The target is the ImmA/IrrE family metallo-endopeptidase from Timonella senegalensis.

Target sequence: MHNLLAHAASLGCRVYFFPMPDDWEGYFDSSDAIVINSRMTEPYQREVLAHELGHAWHGHDWRHPHDQERDERQADLYAARLLISPTEYALAEAICEHPAAIARELAISTDLVTIWQDWLHRQRIPA

Starting nanobody, numbered sequentially along the chain: EVQLVESGGGLVQTGDSLRLSCAASGSVSIRRNAAWFRQAPGKQRELVARVKLFGRTEYADFAKVRFTISRDTAKQTVYLQMSSLRPEDTAVYYCAVLQGPQEYWGQGTQVTVSS

The predicted pose of the binder on its target:
């Protein structure tokens, strides 16, 4: 959490933790504030914060989206690249190549590992 | 314009399985919050299952063991795998997608389970 809060500050964003309804995870206000649902587990709070930092970095505005699918895809990838160290990934993969095992070793969601792997594989595919 | 189109409903027997599909079109994203709801005649609409960011799931008590929600972002499709169906599962099943404060709903697909 400390590193993510420092990253938020570097983007000029303030992060607030408030209790919210269970169907809300958090949001970026399209300016300089990120709200995270304090009722979530801390590991999930970190993942949601990383996703919202993706919106902040890209300057997304949920009120006036040009392409919601693209915006969410960009924020998902931003979160995966922010949360996954290439060095730590390589060590986890050396223990076991299965995505769920890697995710358990890195203490993150399997979906984030899959997003990161898909990104890495696209870097290797010739034009 | 956003459209959610459910399919896979029908008439089945007790104990059967069904897979419902919800195809999303337009600019809406299923990556954040997609859900299945159901409504039986004379009853309130109720949550069946929800898939949230990075694959977190929530299930109603009646669905925890017998139903599985999933999604395929490459196909822009949300699924509900239903197993061990019972007459009590008879309802119209609705797909819903939440993007910010916006709620998008499909028209529903009928599931009927005979004894």
């Amino acid at each position: 959490m400390h590193n993510l809060l420092a990253h938020a500050a570097s983007l000029g964003c303030r992060v607030y933790f408030f209790p919210m309804p269970d169907d809300w995870e958090g949001y970026f206000d399209s300016s300089d504030a990120i709200v995270i649902n304090s009722r979530m587990t801390e590991p999930y709070q970190r993942e949601v914060l990383a996703h919202e930092l993706g919106h902040a970095w890209h300057g997304h505005d949920w009120r006036h989206p040009h392409d919601q699918e693209r915006d969410e895809r960009q924020a998902d990838l931003y979160a995966a690249r922010l949360l996954i160290s290439p060095t730590e990934y390589a060590l986890a993969e050396a223990i076991c190549e299965h995505p769920a095992a890697i995710a358990r070793e890195l203490a993150i969601s399997t979906d984030l590992v899959t997003i990161w792997q898909d990104w890495l594989h696209r870097q290797r595919i010739p034009a | 314009e956003v459209q959610l189109v459910e399919s896979g409903g029908g008439l089945v027997q007790t104990g059967d399985s069904l897979r419902l599909s919800c195809a999303a079109s337009g600019s809406v994203s299923i990556r954040r919050n997609a859900a299945w709801f159901r409504q039986a005649p004379g009853k309130q609409r109720e949550l069946v299952a929800r898939v949230k960011l990075f694959g977190r799931t929530e299930y109603a008590d009646f669905a925890k063991v017998r139903f599985t929600i999933s999604r395929d972002t490459a196909k822009q499709t949300v699924y509900l795998q239903m197993s061990s169906l019972r007459p009590e599962d008879t309802a119209v099943y609705y797909c819903a997608v939440l993007q910010g404060p916006q709620e998008y709903w499909g028209q529903g697909t009928q599931v009927t389970v005979s004894s």

Every structure and every effect on binding described here was predicted by computation, not measured.

## Mutant 1: Phe54His/Arg56Ser

The CDR2 pair Phe54His/Arg56Ser greatly reduced predicted binding relative to the starting design, which served as the template. There, Phe54 lay against Leu112, Ile115, Glu47, His51 and Asp76 of the target. The binder's Arg56 rested on target Tyr44, formed a salt bridge to Glu47 and hydrogen-bonded to Ser109.

The mutant could not be placed reliably on the target. Histidine is more polar than phenylalanine, and serine has neither the reach nor the charge of arginine, so either mutation could have been responsible.

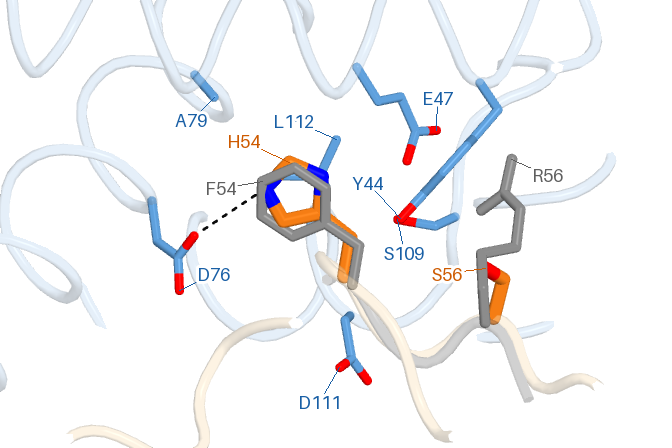
Phe54His/Arg56Ser, with old side chains in gray, new ones in orange and target residues, including Tyr44, Glu47, Ser109 and Leu112, in blue. The close-ups each come from a single predicted structure, whose polar contacts are dashed; the description keeps to bonds found in a majority of the models.

## Mutant 2: Phe54Met

Phe54Met, made alone, was disfavored by the calculation. Methionine kept the contacts with target Glu47 and Leu112 and added Tyr44, but lost His51, Asp76 and Ile115. A flexible hydrophobic chain could evidently occupy the site, though it probably filled it less well than the broad, rigid ring. The template kept Phe54.

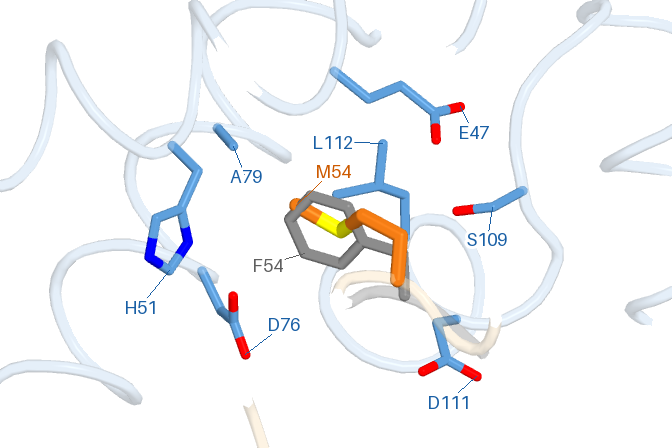
Phe54Met among target residues including Glu47, His51, Asp76 and Leu112.

## Mutant 3: Arg32Lys/Lys52Asp

With Arg32Lys/Lys52Asp, the modelled interface deteriorated sharply, and no dependable binding mode remained. In the template, Arg32 of CDR1 formed salt bridges with target Glu25 and Glu52 and hydrogen-bonded to His51 and the Gly26 backbone. Lys52 of CDR2 bonded to the backbone of target Asp22 and lay along Glu25.

Lysine at position 32 keeps the charge but cannot reproduce the spread of hydrogen bonds from a guanidinium group. Aspartate at position 52 brings a negative charge to an acidic stretch of the target. Both are plausible costs, and the pair was dropped.

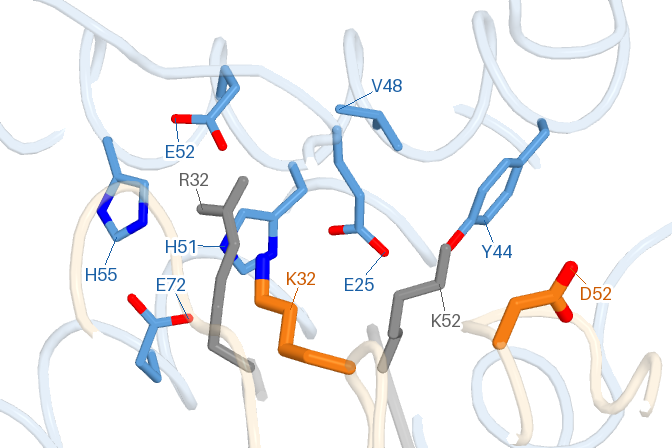
Arg32Lys/Lys52Asp, with target residues including Glu25, His51, Glu52 and Glu72.

## Mutant 4: Ile30Leu/Tyr104Phe

Predicted binding was essentially unchanged by Ile30Leu/Tyr104Phe. Ile30 in CDR1 had only grazed target Glu69, as Tyr104 in CDR3 had grazed Gln68, and neither replacement made a persistent contact.

Nearby, the binder's Ser27 lost a backbone hydrogen bond to target Glu69, while its Ser29 and Leu98 picked up contacts with target Gln68 and Asp23, respectively. Conservative changes at these peripheral positions seemed to matter little, and the template stayed as it was.

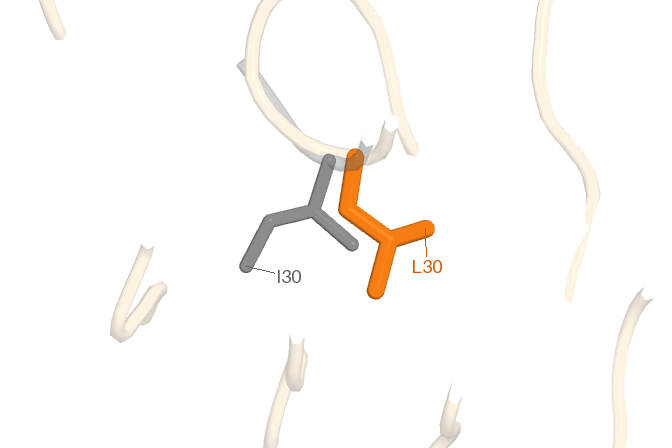
Ile30Leu, with no target residue near enough to be shown.

## Mutant 5: Leu53Trp/Arg56Phe

The Leu53Trp/Arg56Phe mutant was expected to be a much weaker binder, and its position on the target was uncertain. Leu53 of CDR2 had nestled against target Val48 and His51 while its backbone hydrogen-bonded to Glu25 and Tyr44.

Tryptophan may be too large to fit there without displacing that backbone. Phenylalanine at position 56 could in principle still lie on target Tyr44, but it cannot replace the arginine's bonds to Glu47 and Ser109. Neither mutation was kept.

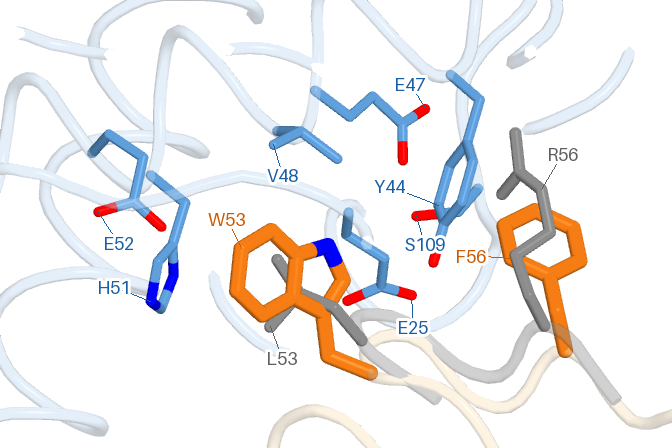
Leu53Trp/Arg56Phe beside target residues including Tyr44, Glu47, Val48 and His51.

## Mutant 6: Ile30Ser/Leu53Tyr

The calculation strongly disfavored Ile30Ser/Leu53Tyr and gave no trustworthy complex for it. Since the binder's Ile30 hardly met the target, suspicion fell on Tyr53, another large aromatic group where leucine had fitted against target Val48 and His51. That remained an inference, because serine at position 30 might also have loosened CDR1 from within. The starting design remained the template.

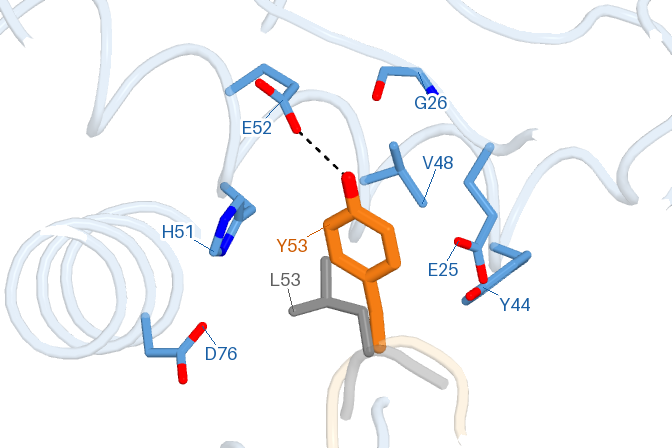
Leu53Tyr, with target residues including Glu25, Tyr44, Val48 and His51.

## Mutant 7: Phe54Lys

Phe54Lys alone caused a large fall in predicted binding and was discarded. Lysine might have seemed a reasonable partner for target Glu47 and Asp76, which bordered the phenylalanine, but no convincing arrangement emerged. Taken with the methionine result, this suggested that the site needs a broad nonpolar group over target Leu112 and Ile115 more than a countercharge for its acids.

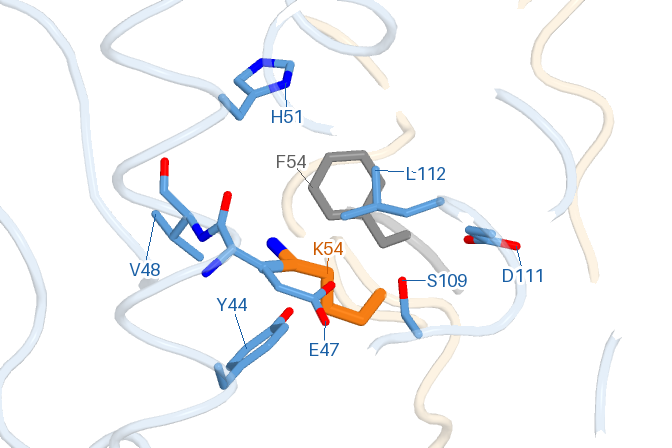
Phe54Lys among target residues including Glu47, His51, Asp111 and Leu112.

## Mutant 8: Arg50Trp/Pro101Leu

Arg50Trp/Pro101Leu improved predicted binding and became the new template. In CDR2, Trp50 lay against target Asp23 much as the arginine had, and there had been no salt bridge to lose. In CDR3, Pro101 had touched only target Trp62, whereas Leu101 reached both Trp62 and Tyr27.

CDR1 adjusted too. Its Arg32 gained a contact with target Glu72, while its Ser27 and Asn33 lost hydrogen bonds to the backbones of target Glu69 and Asp23. Wider coverage of the aromatic patch may have helped, as may the flat indole against Asp23, but the two mutations were not tested separately.

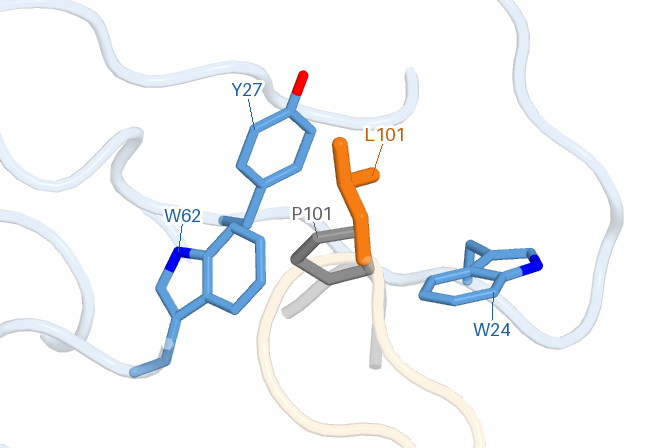
Pro101Leu next to target Trp24, Tyr27 and Trp62.

## Mutant 9: Asn33Thr/Gly100Arg

On the new template, Asn33Thr/Gly100Arg reduced predicted binding and was not retained. Asn33 of CDR1 no longer had a stable partner, and threonine only brushed target Asp23 and Glu25. In CDR3, Gly100 had skimmed target Trp24, Tyr27 and Trp62, and arginine settled against Trp62.

Elsewhere, the binder's Lys52 lost its contact with target Glu25, and framework Gln76 lost a hydrogen bond to target Glu69. The binder's Glu103 also ended up near the like-charged target Asp23. These scattered costs probably outweighed the local gain.

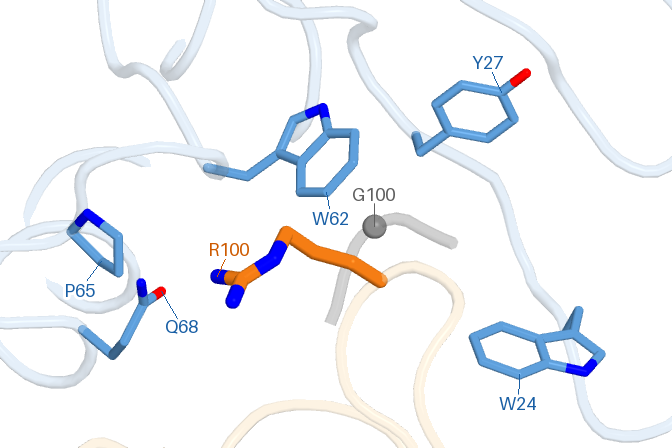
Gly100Arg, with target Trp24, Tyr27, Trp62, Pro65 and Gln68.

## Mutant 10: Gly100Arg/Glu103Tyr

The modelled interface deteriorated markedly with Gly100Arg/Glu103Tyr, so the template was kept. Arg100 lay against target Trp62 and Pro65, and Tyr103 traded the glutamate's contact with target Trp24 for a hydrogen bond to Asp23. The binder's Gln102 came away from target Trp62, although other contacts appeared, including one between its Leu101 and target Trp24.

These contacts do not explain so large a loss. One possibility is that CDR3 relies on the backbone freedom of Gly100, which both this mutant and the previous one lacked.

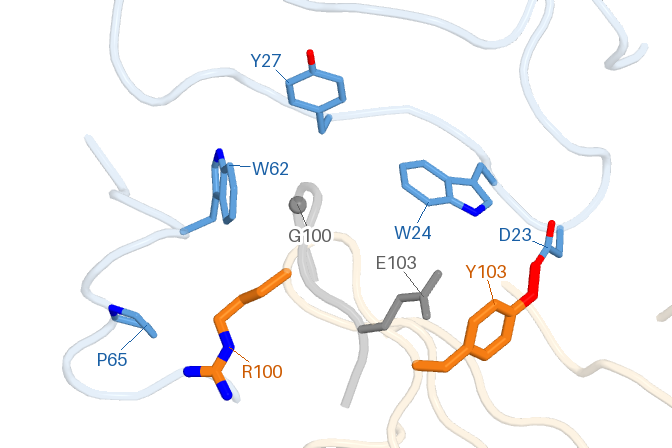
Gly100Arg/Glu103Tyr beside target Asp23, Trp24, Tyr27, Trp62 and Pro65.

## Mutant 11: Asn33Thr/Glu103Tyr

Asn33Thr/Glu103Tyr was heavily disfavored by the calculation, which found no well-defined complex. In the template, Asn33 had no lasting target contact, and Glu103 rested against target Trp24.

Both mutants carrying Tyr103 had now fared very poorly, hinting that a bulky ring is unwelcome there despite the neighboring tryptophan. Thr33 had also appeared in two unfavorable pairs, however, so the cause could not be assigned. Neither mutation went forward.

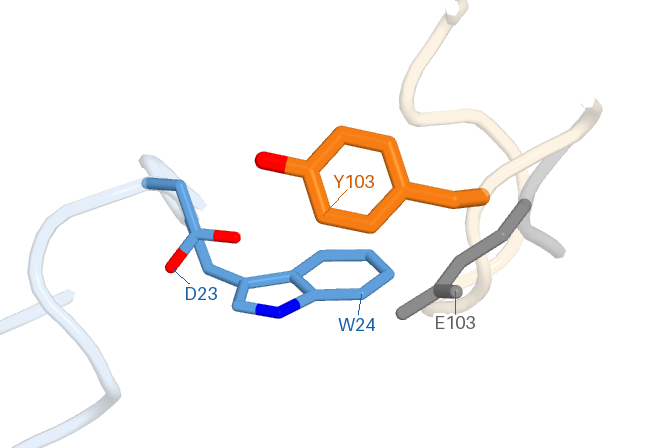
Glu103Tyr near target Asp23 and Trp24.

## Mutant 12: Arg56Val/Leu101Val

Much weaker binding was predicted for Arg56Val/Leu101Val, which could not be positioned with any certainty. Valine at position 56 cannot supply the salt bridge to target Glu47 or the hydrogen bond to Ser109. At position 101 it has less reach than leucine toward target Tyr27 and Trp62.

Serine, phenylalanine and valine in place of Arg56 had all accompanied large losses. This pointed to an important role for the arginine, although a second mutation was present each time. The template was unchanged.

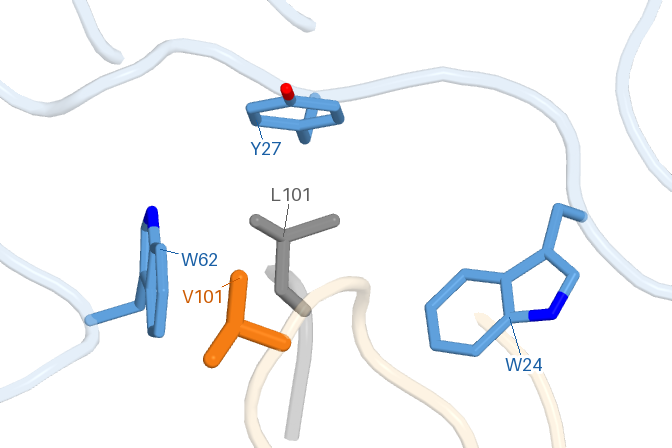
Leu101Val, with target Trp24, Tyr27 and Trp62.

## Mutant 13: Gly55His/Gln99Leu

Predicted binding dropped steeply with Gly55His/Gln99Leu, and the pair was set aside. Gly55 of CDR2 had made a backbone hydrogen bond to target Asp111, and Gln99 of CDR3 had leaned on target Gln68.

With no reliable model of the mutant complex, any explanation is tentative. A side chain at position 55 could distort the loop between Phe54 and Arg56, while leucine at position 99 would present a nonpolar group to a polar surface.

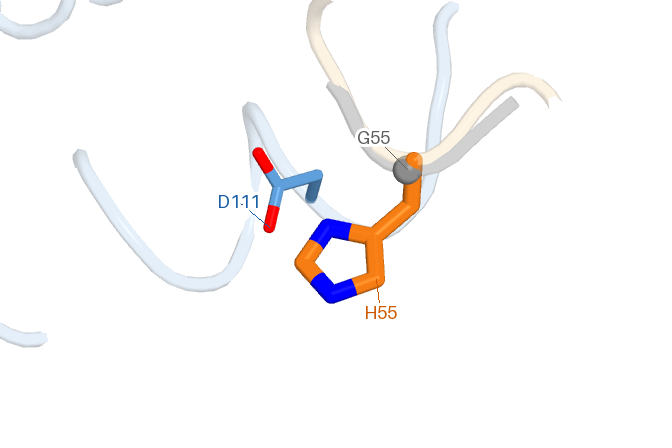
Gly55His beside target Asp111.

## Mutant 14: Leu53Ile

The single mutation Leu53Ile greatly improved predicted binding and was carried into the template. Isoleucine preserved the contacts with target Val48 and His51 and the backbone hydrogen bond to Glu25. It lost the bond to Tyr44 but now also pressed against Glu25, and the binder's adjacent Lys52 gained a contact with target Asp23.

The contact changes were modest for such a large effect. Moving the branch to the beta carbon may improve the fit or steady the CDR2 backbone without adding volume. A snug site would also agree with the poor results for the mutants carrying tryptophan or tyrosine here.

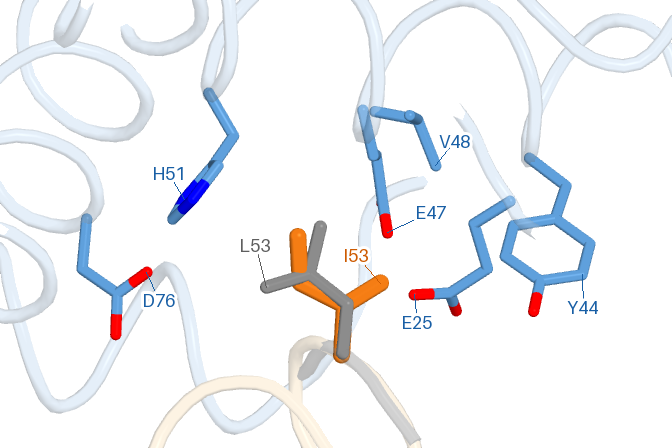
Leu53Ile among target residues including Glu25, Tyr44, Val48 and His51.

## Mutant 15: Leu101Ser

Leu101Ser left predicted binding about where it was, and the template retained leucine. Serine still touched target Tyr27 but lost Trp62, while the binder's Gln99 gained a hydrogen bond to the backbone of that tryptophan.

A large hydrophobic side chain therefore seemed dispensable at position 101, perhaps because the new bond compensated. The earlier gain from Arg50Trp/Pro101Leu may have owed more to Trp50, or to removing the proline, than to leucine itself.

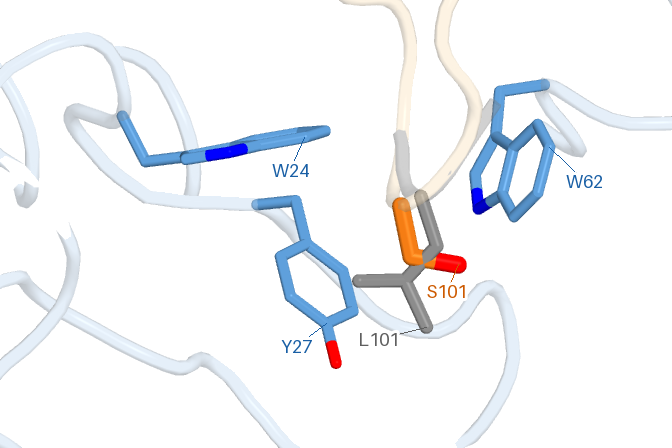
Leu101Ser next to target Trp24, Tyr27 and Trp62.

## Mutant 16: Lys52His

The Lys52His mutant was expected to bind far more weakly and was not adopted. In the template, Lys52 hydrogen-bonded to the backbones of target Asp22 and Asp23 and lay against Asp23 and Glu25. With histidine, the calculation settled on no credible complex.

Histidine is shorter and mostly neutral, so it probably could neither reach those backbone groups nor complement the acidic loop. The same reasoning fits the earlier mutant containing Lys52Asp.

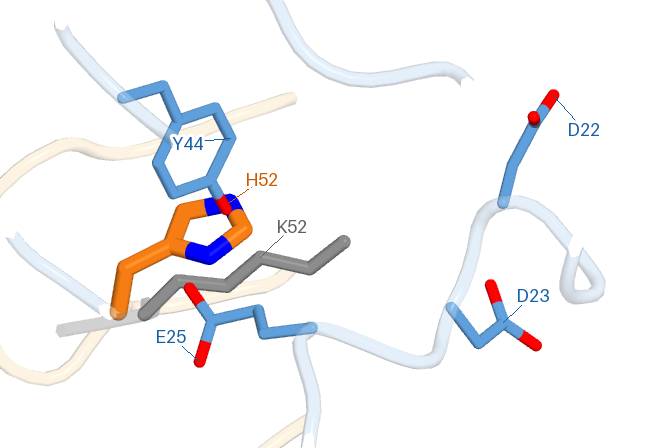
Lys52His, with target Asp22, Asp23, Glu25 and Tyr44.

## The final design

The best design was mutant 14, carrying Arg50Trp/Leu53Ile/Pro101Leu. Its interface was modelled with confidence, and its predicted binding was much improved over the start.

Final sequence: EVQLVESGGGLVQTGDSLRLSCAASGSVSIRRNAAWFRQAPGKQRELVAWVKIFGRTEYADFAKVRFTISRDTAKQTVYLQMSSLRPEDTAVYYCAVLQGLQEYWGQGTQVTVSS

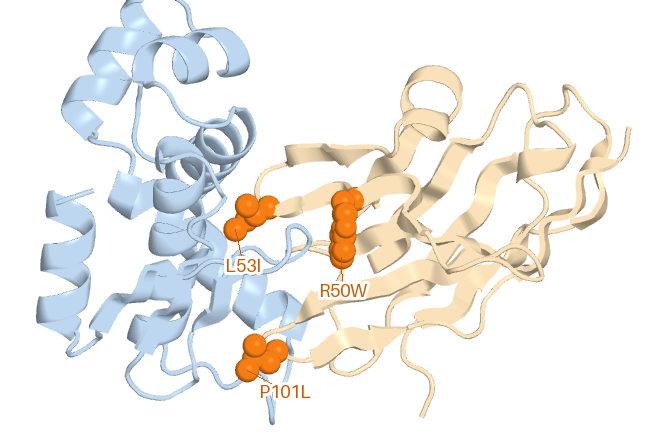
The final complex, with the target in pale blue, the binder in pale orange and the side chains that differ from the start as orange spheres.

## What this target wants

The predictions favored long, positively charged side chains facing the target's acidic groups. The binder's Arg31 paired with target Glu69 and Asp76, Arg32 with Glu25 and Glu52, and Arg56 with Glu47, while Lys52 held the backbone of target Asp22 and Asp23. Of these four, only Lys52 was tested alone, and Arg31 was never varied.

Among those charges, the models favored a closely fitted hydrophobic tip on CDR2. This meant isoleucine at position 53 against target Val48 and His51, and phenylalanine at 54 against target Leu112 and Ile115, with glycine retained at 55. Trp50 and Leu101 were favored as a pair, though position 101 also accepted serine.

The calculations argued against shortening or neutralizing the basic side chains and against replacing Phe54 with a flexible or charged residue. Less directly, since the evidence came from double mutants, they disfavored large aromatic groups at positions 53 and 103 and bulky replacements for Gly55 and Gly100.